Mutations at the interface between a minibinder and a bacterial response regulator

A phenylalanine near the end of the target sequence met the first and third helices of a 70-residue minibinder at once. The target came from a bacterial response regulator with a CheY-like receiver domain and a winged-helix DNA-binding domain. All structures and changes in binding described here were computed by a model that assessed predicted interfaces, and none was measured.

Target sequence: MKSLVLNMQFERIDPAKILLVEDDPNDVELIKLALENHKVVNQIDVVTDGEQALNYLHELSSSGLPARDLPRLTLLDLKLPKIDGITVLERIRNEPRTRDLIVVVMTSSSENQDLKACYQLGVNSYVVKPLGFNQFMDVSRQVGCYWMMLNQVAQTM

Starting binder sequence: PDEEIEEIIDFLENFLSEEDIEQAIKEAQEFAKRKGYGEDEEGKQQFLYALKLVGLLYMILDALERQQNQ

Here is the predicted structure of the unmutated complex.
């Protein structure tokens, strides 16, 4: 009994796995620098093209991994080699195990068609790089105000 | 750029701890330095970009932490 309780307590200490889908080594470096030192993050998985991203997601869907081993956050560029990021987002949203994952798109694309497609697929936030001051304010308020309200309600369920 | 830095930090104080803001500044400075930007305008622009991105990422991670603490 005590060992089972102890195991459940260790499994409840949830490392946040982050999936980073980005081919630009400068952006990978900056994002990893920001994330590696944060107390919430335990693991950052980096894939550098859309084909790697789809293979990663296929392994998650077929693996039987517990929910805590799924990425808590996916940072997704749309302009990827081989397979574009909208296709990756479609895969995430079409699979039962991953459809509710938090996805933030971080991309140089400011095309309205890309923005619309991502929001129709339920992206949690859409960030255009390089991040301008007005966009920083708008997205940060969305995260700080809206995400916190949704997270509080969802977690009490 | 100096005015924008102050505005970014003042904004982040509404959402992040002082420790997280200090760390975000340190990481943005380190990023600009690693890229060889010690020069005036390019260095400031890289620092501003990094500060905004790191600040936003910290806010996202803080939201995820709140989910875990529920």
């Amino acid at each position: 009994m005590k060992s089972l309780v102890l195991n459940m307590q260790f499994e409840r200490i949830d490392p946040a796995k982050i999936l980073l889908v980005e081919d630009d080594p400068n952006d990978v470096e900056l994002i990893k620098l920001a994330l590696e030192n944060h107390k919430v993050v335990n693991q950052i998985d980096v894939v550098t093209d859309g084909e790697q991203a789809l293979n990663y997601l296929h392994e998650l869907s077929s693996s039987g991994l517990p929910a805590r081993d799924l990425p808590r956050l996916t940072l997704l560029d749309l302009k990827l080699p081989k397979i574009d990021g909208i296709t990756v987002l479609e895969r995430i949203r079409n699979e039962p195990r991953t459809r509710d994952l938090i996805v933030v798109v971080m991309t140089s694309s400011s095309e309205n068609q890309d923005l619309k497609a991502c929001y129709q697929l339920g992206v949690n936030s859409y960030v255009v790089k390089p991040l301008g001051f007005n966009q920083f304010m708008d997205v940060s308020r969305q995260v700080g105000c809206y995400w916190m309200m949704l997270n509080q309600v969802a977690q009490t369920m | 750029p100096d005015e924008e830095i102050e505005e970014i930090i003042d904004f982040l104080e509404n959402f992040l701890s002082e420790e997280d803001i200090e760390q975000a500044i340190k990481e943005a400075q380190e990023f600009a330095k690693r890229k060889g930007y010690g020069e005036d305008e390019e260095g400031k622009q890289q620092f501003l970009y990094a500060l905004k991105l790191v600040g936003l990422l910290y806010m996202i991670l803080d939201a995820l932490e709140r989910q875990q603490n529920q």

That phenylalanine, target F136, formed a patch with F133 against which binder helix 1 rested. Helix 2 ran beside target N26, E29, L30 and L33, while helix 3 crossed a long, largely hydrophobic surface that included target L30, I31, L35, L73, V143 and W147. Each variant was made from the best design so far and compared with it.

The first variant carried E7L/F15R/L64R/Q67E. Binder E7 had rested on target F133 and F15 on G144, while L64 lay against L73, and both its backbone and Q67 hydrogen-bonded to target R72. The set was predicted to impair binding severely and was discarded. The variant could not be placed reliably on the target, so its contacts were unknown. Putting charges at two hydrophobic positions may have been responsible.

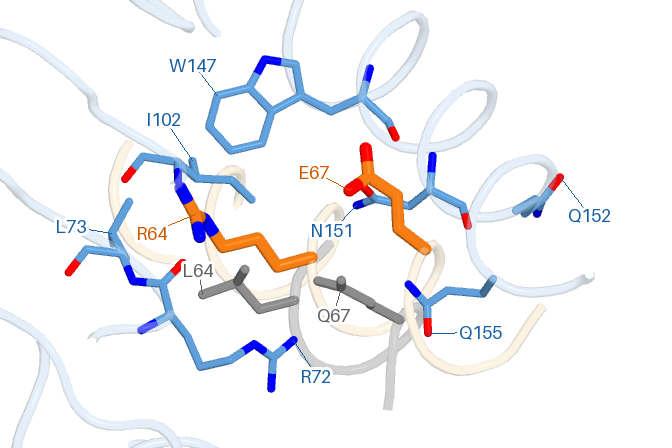
Binder L64R/Q67E laid onto the earlier design's pose near target R72, L73 and W147, with old side chains gray, new ones orange and target residues blue. Only one of the repeated predictions is pictured each time, with dashes for its possible hydrogen bonds; only those that persist from model to model count as bonds in the text.

K52R/L53M altered the middle of helix 3. Binder K52 had hydrogen-bonded to the backbone of target L131 and touched G132 and F136, and binder L53 had met L30 and M106. The pair was superior by the score and was carried forward. R52 kept the lysine's contacts and added target F133, M53 added L131, and binder L56 gained L131 and F136. Fuller packing around this target loop probably helped, although neither mutation was tested alone.

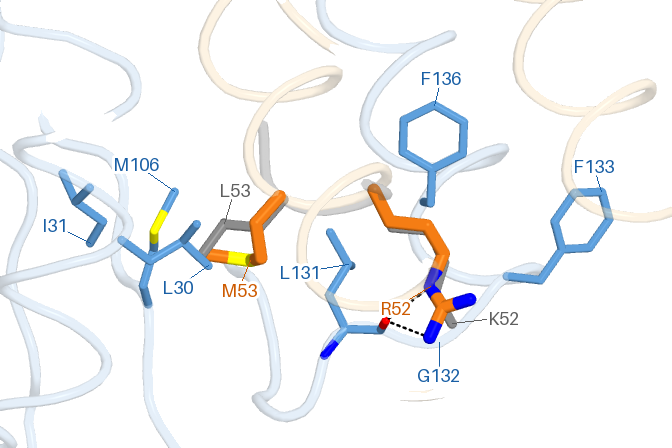
Binder K52R/L53M with target L30, M106, L131, F133 and F136.

K35R replaced a helix 2 lysine that formed a hydrogen bond to target N26 and a salt bridge with E29. Predicted binding was essentially unchanged, and K35 stayed. The arginine kept only the salt bridge, suggesting that the hydrogen bond contributed little.

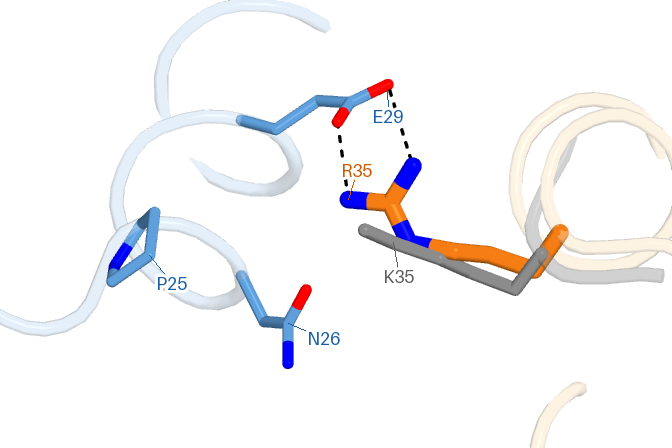
Binder K35R beside target P25, N26 and E29.

E27L changed a helix 2 glutamate that lay against target L33. This mutation was predicted to improve binding and was kept. The leucine packed against both L33 and N37 of the target, and a nonpolar side chain was probably a better neighbor for L33 than a charged carboxylate.

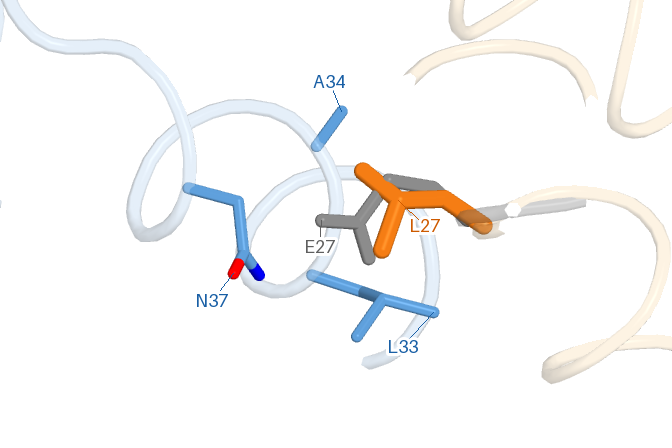
Binder E27L with target L33, A34 and N37.

D20E/Q23L/Y58F/M59I spanned helices 2 and 3. Binder D20 and Q23 had only grazed target H38 and N37, respectively, whereas Y58 had rested on A34 and H38, and M59 on S140. Superior by the score, this variant became the best design so far. E20, L23 and F58 had the same partners as their predecessors, but I59 shifted to target V143, and binder F15 gained S140 and R141. Some packing was lost elsewhere. The nonpolar pairing of I59 with V143 was a plausible benefit, but its share could not be separated.

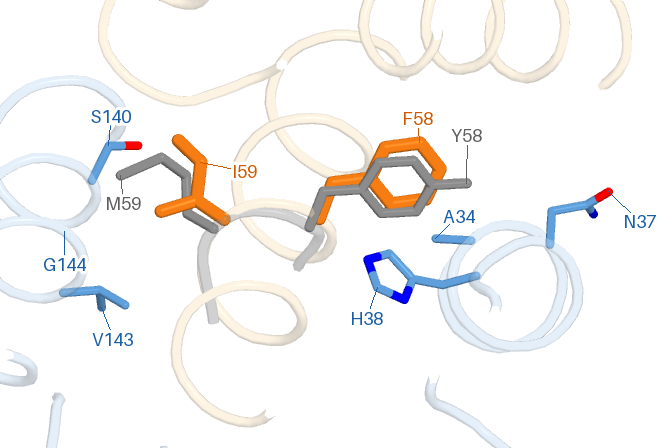
Binder Y58F/M59I with target A34, H38, S140 and V143.

A50S/R52G/L56A/Q68E lay entirely in helix 3. Binder A50 had touched target L30, R52 had engaged the L131 loop, L56 had met L131, V139 and S140, and Q68 had hydrogen-bonded to the D14 backbone while resting on R72. The score was about level, and the variant was not adopted. S50 still touched L30, but G52 and A56 gave up nearly all contact. A new salt bridge from E68 to target R72, with extra packing by binder Y49 and M53, may have offset those losses.

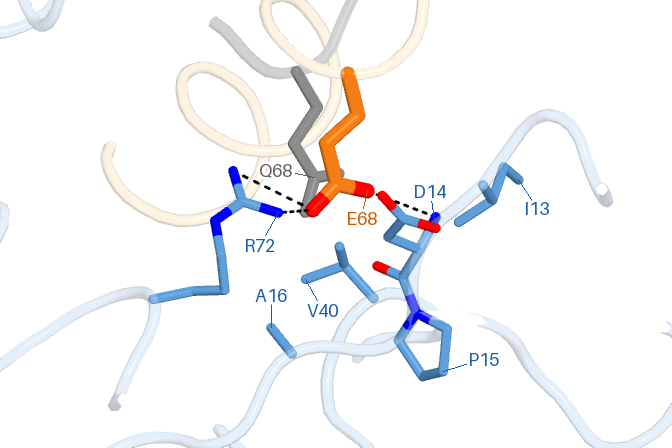
Binder Q68E near target D14, V40 and R72.

In L27D/A50N, the replaced binder leucine had packed against target L33 and N37, and the alanine against L30. The pair was predicted to impair binding and was dropped. D27 kept both partners and even hydrogen-bonded to N37, while N50 remained on L30. Polar groups beside the two target leucines probably cost more than the added bonding returned. This agreed with E27L, although A50N could also have contributed.

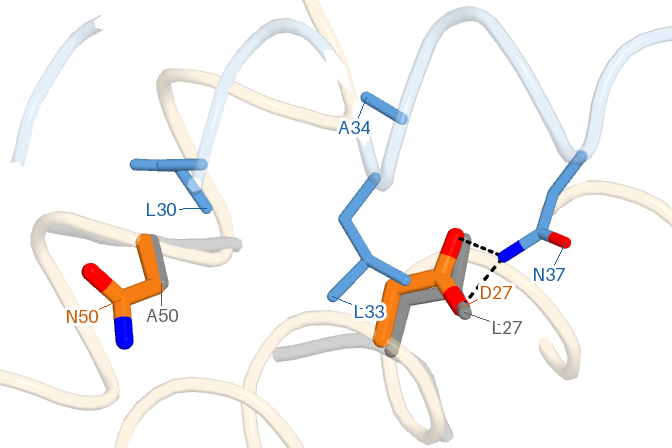
Binder L27D/A50N with target L30, L33 and N37.

P1S/R34K changed the binder's first residue, which had no lasting target contact, and an arginine that formed a salt bridge with target E29. It made little difference to predicted binding and was not retained. S1 stayed free of the target and K34 only brushed E29, so this salt bridge appeared dispensable, perhaps because binder K35 also paired with E29.

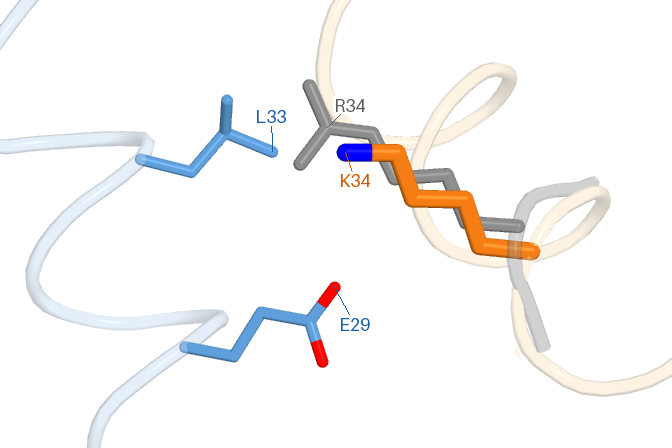
Binder R34K beside target E29 and L33.

K26R exchanged basic residues at a helix 2 position that did not engage the target. The variant was neither superior nor inferior by the score, and K26 remained. The arginine found no partner either, which likely explained the result.

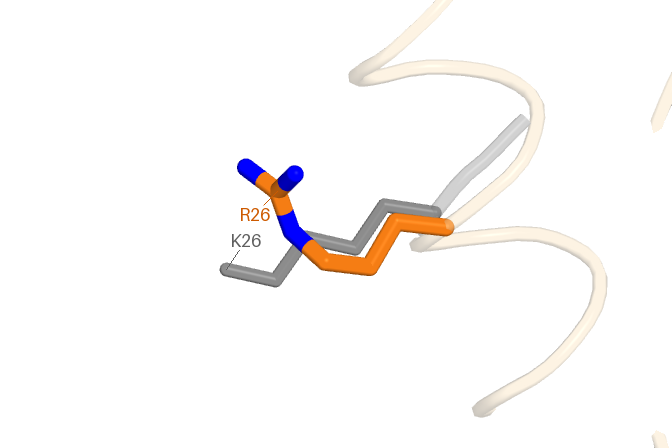
Binder K26R, with no target residue close enough to be drawn.

F11L/F15S/A50S/M53L included two aromatic positions of helix 1. Binder F11 had covered target F136, M137, S140 and R141, and F15 had met S140, R141 and G144. Binder A50 and M53 had shared target L30, with M53 also reaching L131. Predicted binding held roughly steady, and the set was not kept. L11 retained F136 and M137, S15 lost contact, S50 stayed on L30, and L53 traded L131 for M106. New packing of binder L56 on F136 and L57 on L75 may have compensated for the missing rings.

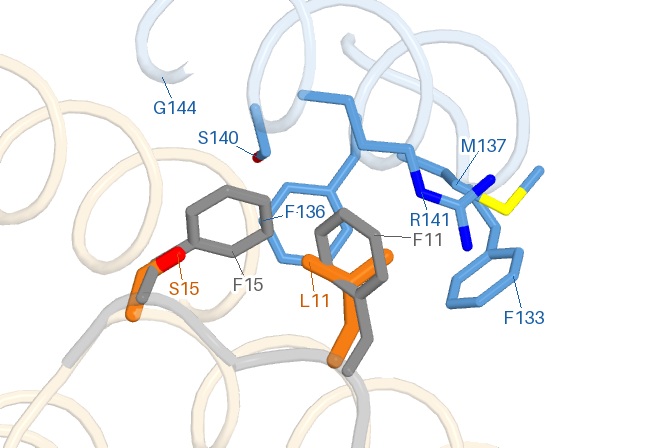
Binder F11L/F15S with target F136, M137, S140, R141 and G144.

Q46K/Q67A replaced two binder glutamines, the first without a steady partner and the second resting on target N151. The score hardly moved, so both glutamines stayed. K46 made no lasting contact and A67 still reached N151, suggesting that a long side chain was unnecessary at position 67.

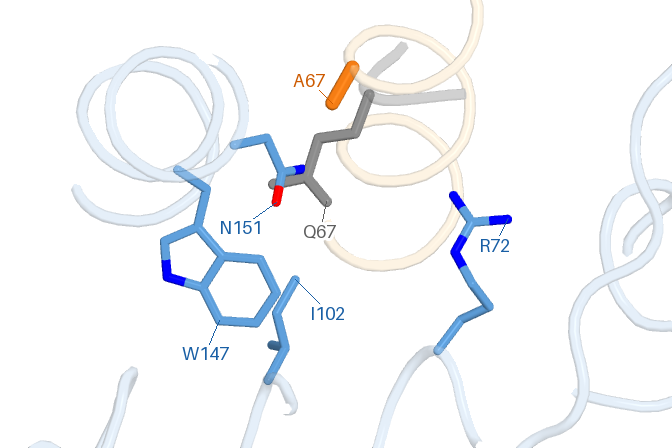
Binder Q67A near target R72, W147 and N151.

E7A/G55A faced the aromatic patch, where binder E7 had leaned on target F133 and G55 had just reached F136. No appreciable change in binding was predicted, and the pair was set aside. A7 kept F133, and the added methyl group of A55 packed against F136. There appeared to be room for that group, but no net gain came with the added contact.

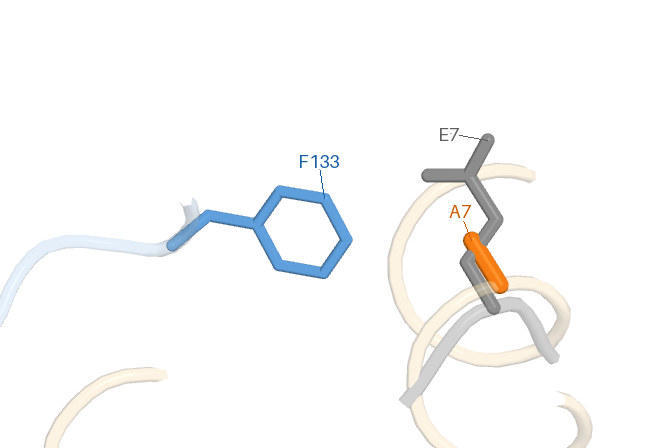
Binder E7A beside target F133.

F11H/L57G/L61F/L64V changed binder F11, which lay over the target stretch from F136 to R141, and three helix 3 leucines. L57 had packed against target I31 and A34, L61 against L35, H38, V40 and V41, and L64 against L73. The variant was far inferior by the score and was rejected. H11 hydrogen-bonded to target S140 and V64 added W147, but G57 lost contact altogether, and F61 reached I18 at the expense of V40 and V41. Disrupted packing along helix 3 was a likely cause, possibly compounded by glycine's tendency to destabilize helices, though no mutation was isolated.

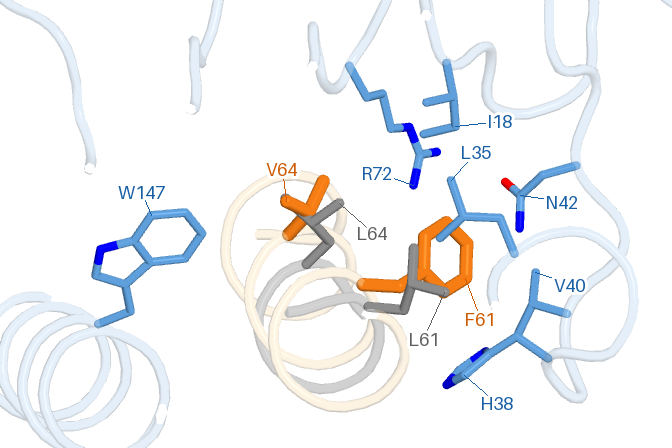
Binder L61F/L64V with target I18, L35, H38, V40 and W147.

D10E lengthened an acidic helix 1 residue that had no stable contact with the target. Predicted binding was about the same, and D10 was retained. The glutamate carried the same charge and also stayed out of the interface, which presumably left little to change.

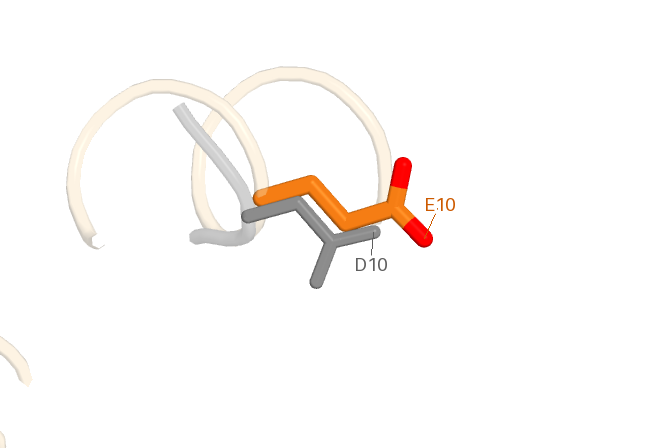
Binder D10E, with no target residue near enough to appear.

The next variant was F15H/L64I/E65D/Q68M. Binder F15 had touched target S140, R141 and G144, and L64 had touched L73. Binder E65 had formed a salt bridge with K39 and rested on V40, while Q68 had engaged D14 and R72. The result was comparable by the score and was not carried forward. H15 made only glancing contact, D65 lost the salt bridge, and I64 moved to target R72 and I102. M68 lost a hydrogen bond but spread over target D14, A16, V40 and R72, which may have balanced the losses.

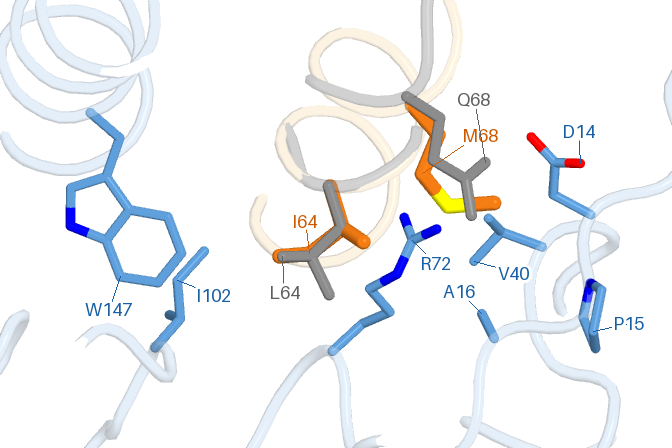
Binder L64I/Q68M with target D14, A16, V40, R72 and I102.

In E20T/M53I/L61N/A63L, binder E20 had skimmed target H38, and A63 had skimmed V143 and W147. Binder M53 had met L30 and L131, and L61 had sat among L35, H38, V40 and V41. These mutations were predicted to impair binding and were not kept. T20 grazed target K39, I53 kept the methionine's partners, and L63 packed against V143 and W147. N61 hydrogen-bonded to target H38 but lost L35, V40 and V41. Giving up that hydrophobic cluster was a likely cause, consistent with the variant containing L61F, though both carried other mutations.

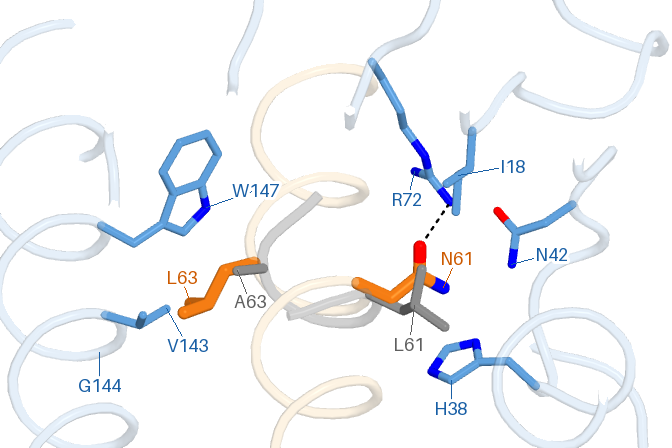
Binder L61N/A63L with target I18, H38, V143 and W147.

The best design overall combined D20E/Q23L/E27L/K52R/L53M/Y58F/M59I. It was far superior to the starting design by the score, and its interface was predicted with confidence.

Final binder sequence: PDEEIEEIIDFLENFLSEEEIELAIKLAQEFAKRKGYGEDEEGKQQFLYALRMVGLLFIILDALERQQNQ

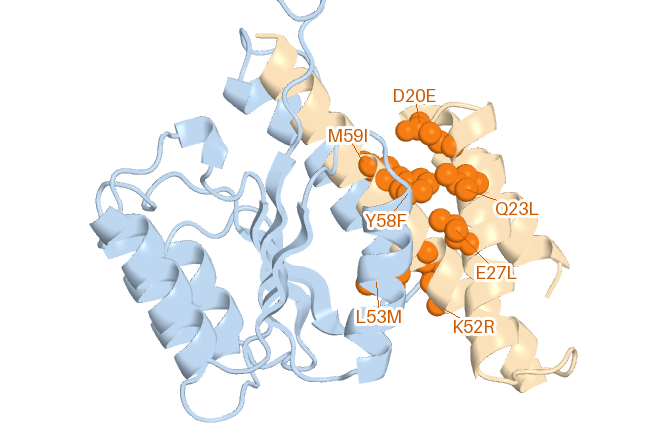
The whole final complex, with the target pale blue, the binder pale orange and side chains that differ from the start as orange spheres.

The predictions favored a binder with a continuous hydrophobic face on helix 3: L57 against target I31 and A34, I60 against L73, V143 and W147, and L61 among L35, H38, V40 and V41. On helix 2 they favored leucine at position 27 beside target L33, the only gain traced to a single mutation. Binder R52 and M53 at the target L131 loop, and F58 and I59 against A34 and V143, were favored as parts of larger sets, although positions 52 and 53 accepted other residues in some combinations. Helix 1 covered target F136 with nonpolar side chains at positions 8, 11 and 12, and did not appear to require a ring at 11 or 15.

The changes to avoid, each inferred from combined mutations, were glycine at binder position 57, a polar or aromatic residue at 61, aspartate at 27 together with asparagine at 50, and arginines at 15 and 64. Peripheral polar contacts with target N26, E29 and K39 could be lost with little predicted effect, and new hydrogen bonds did not rescue variants that gave up well-fitted leucines.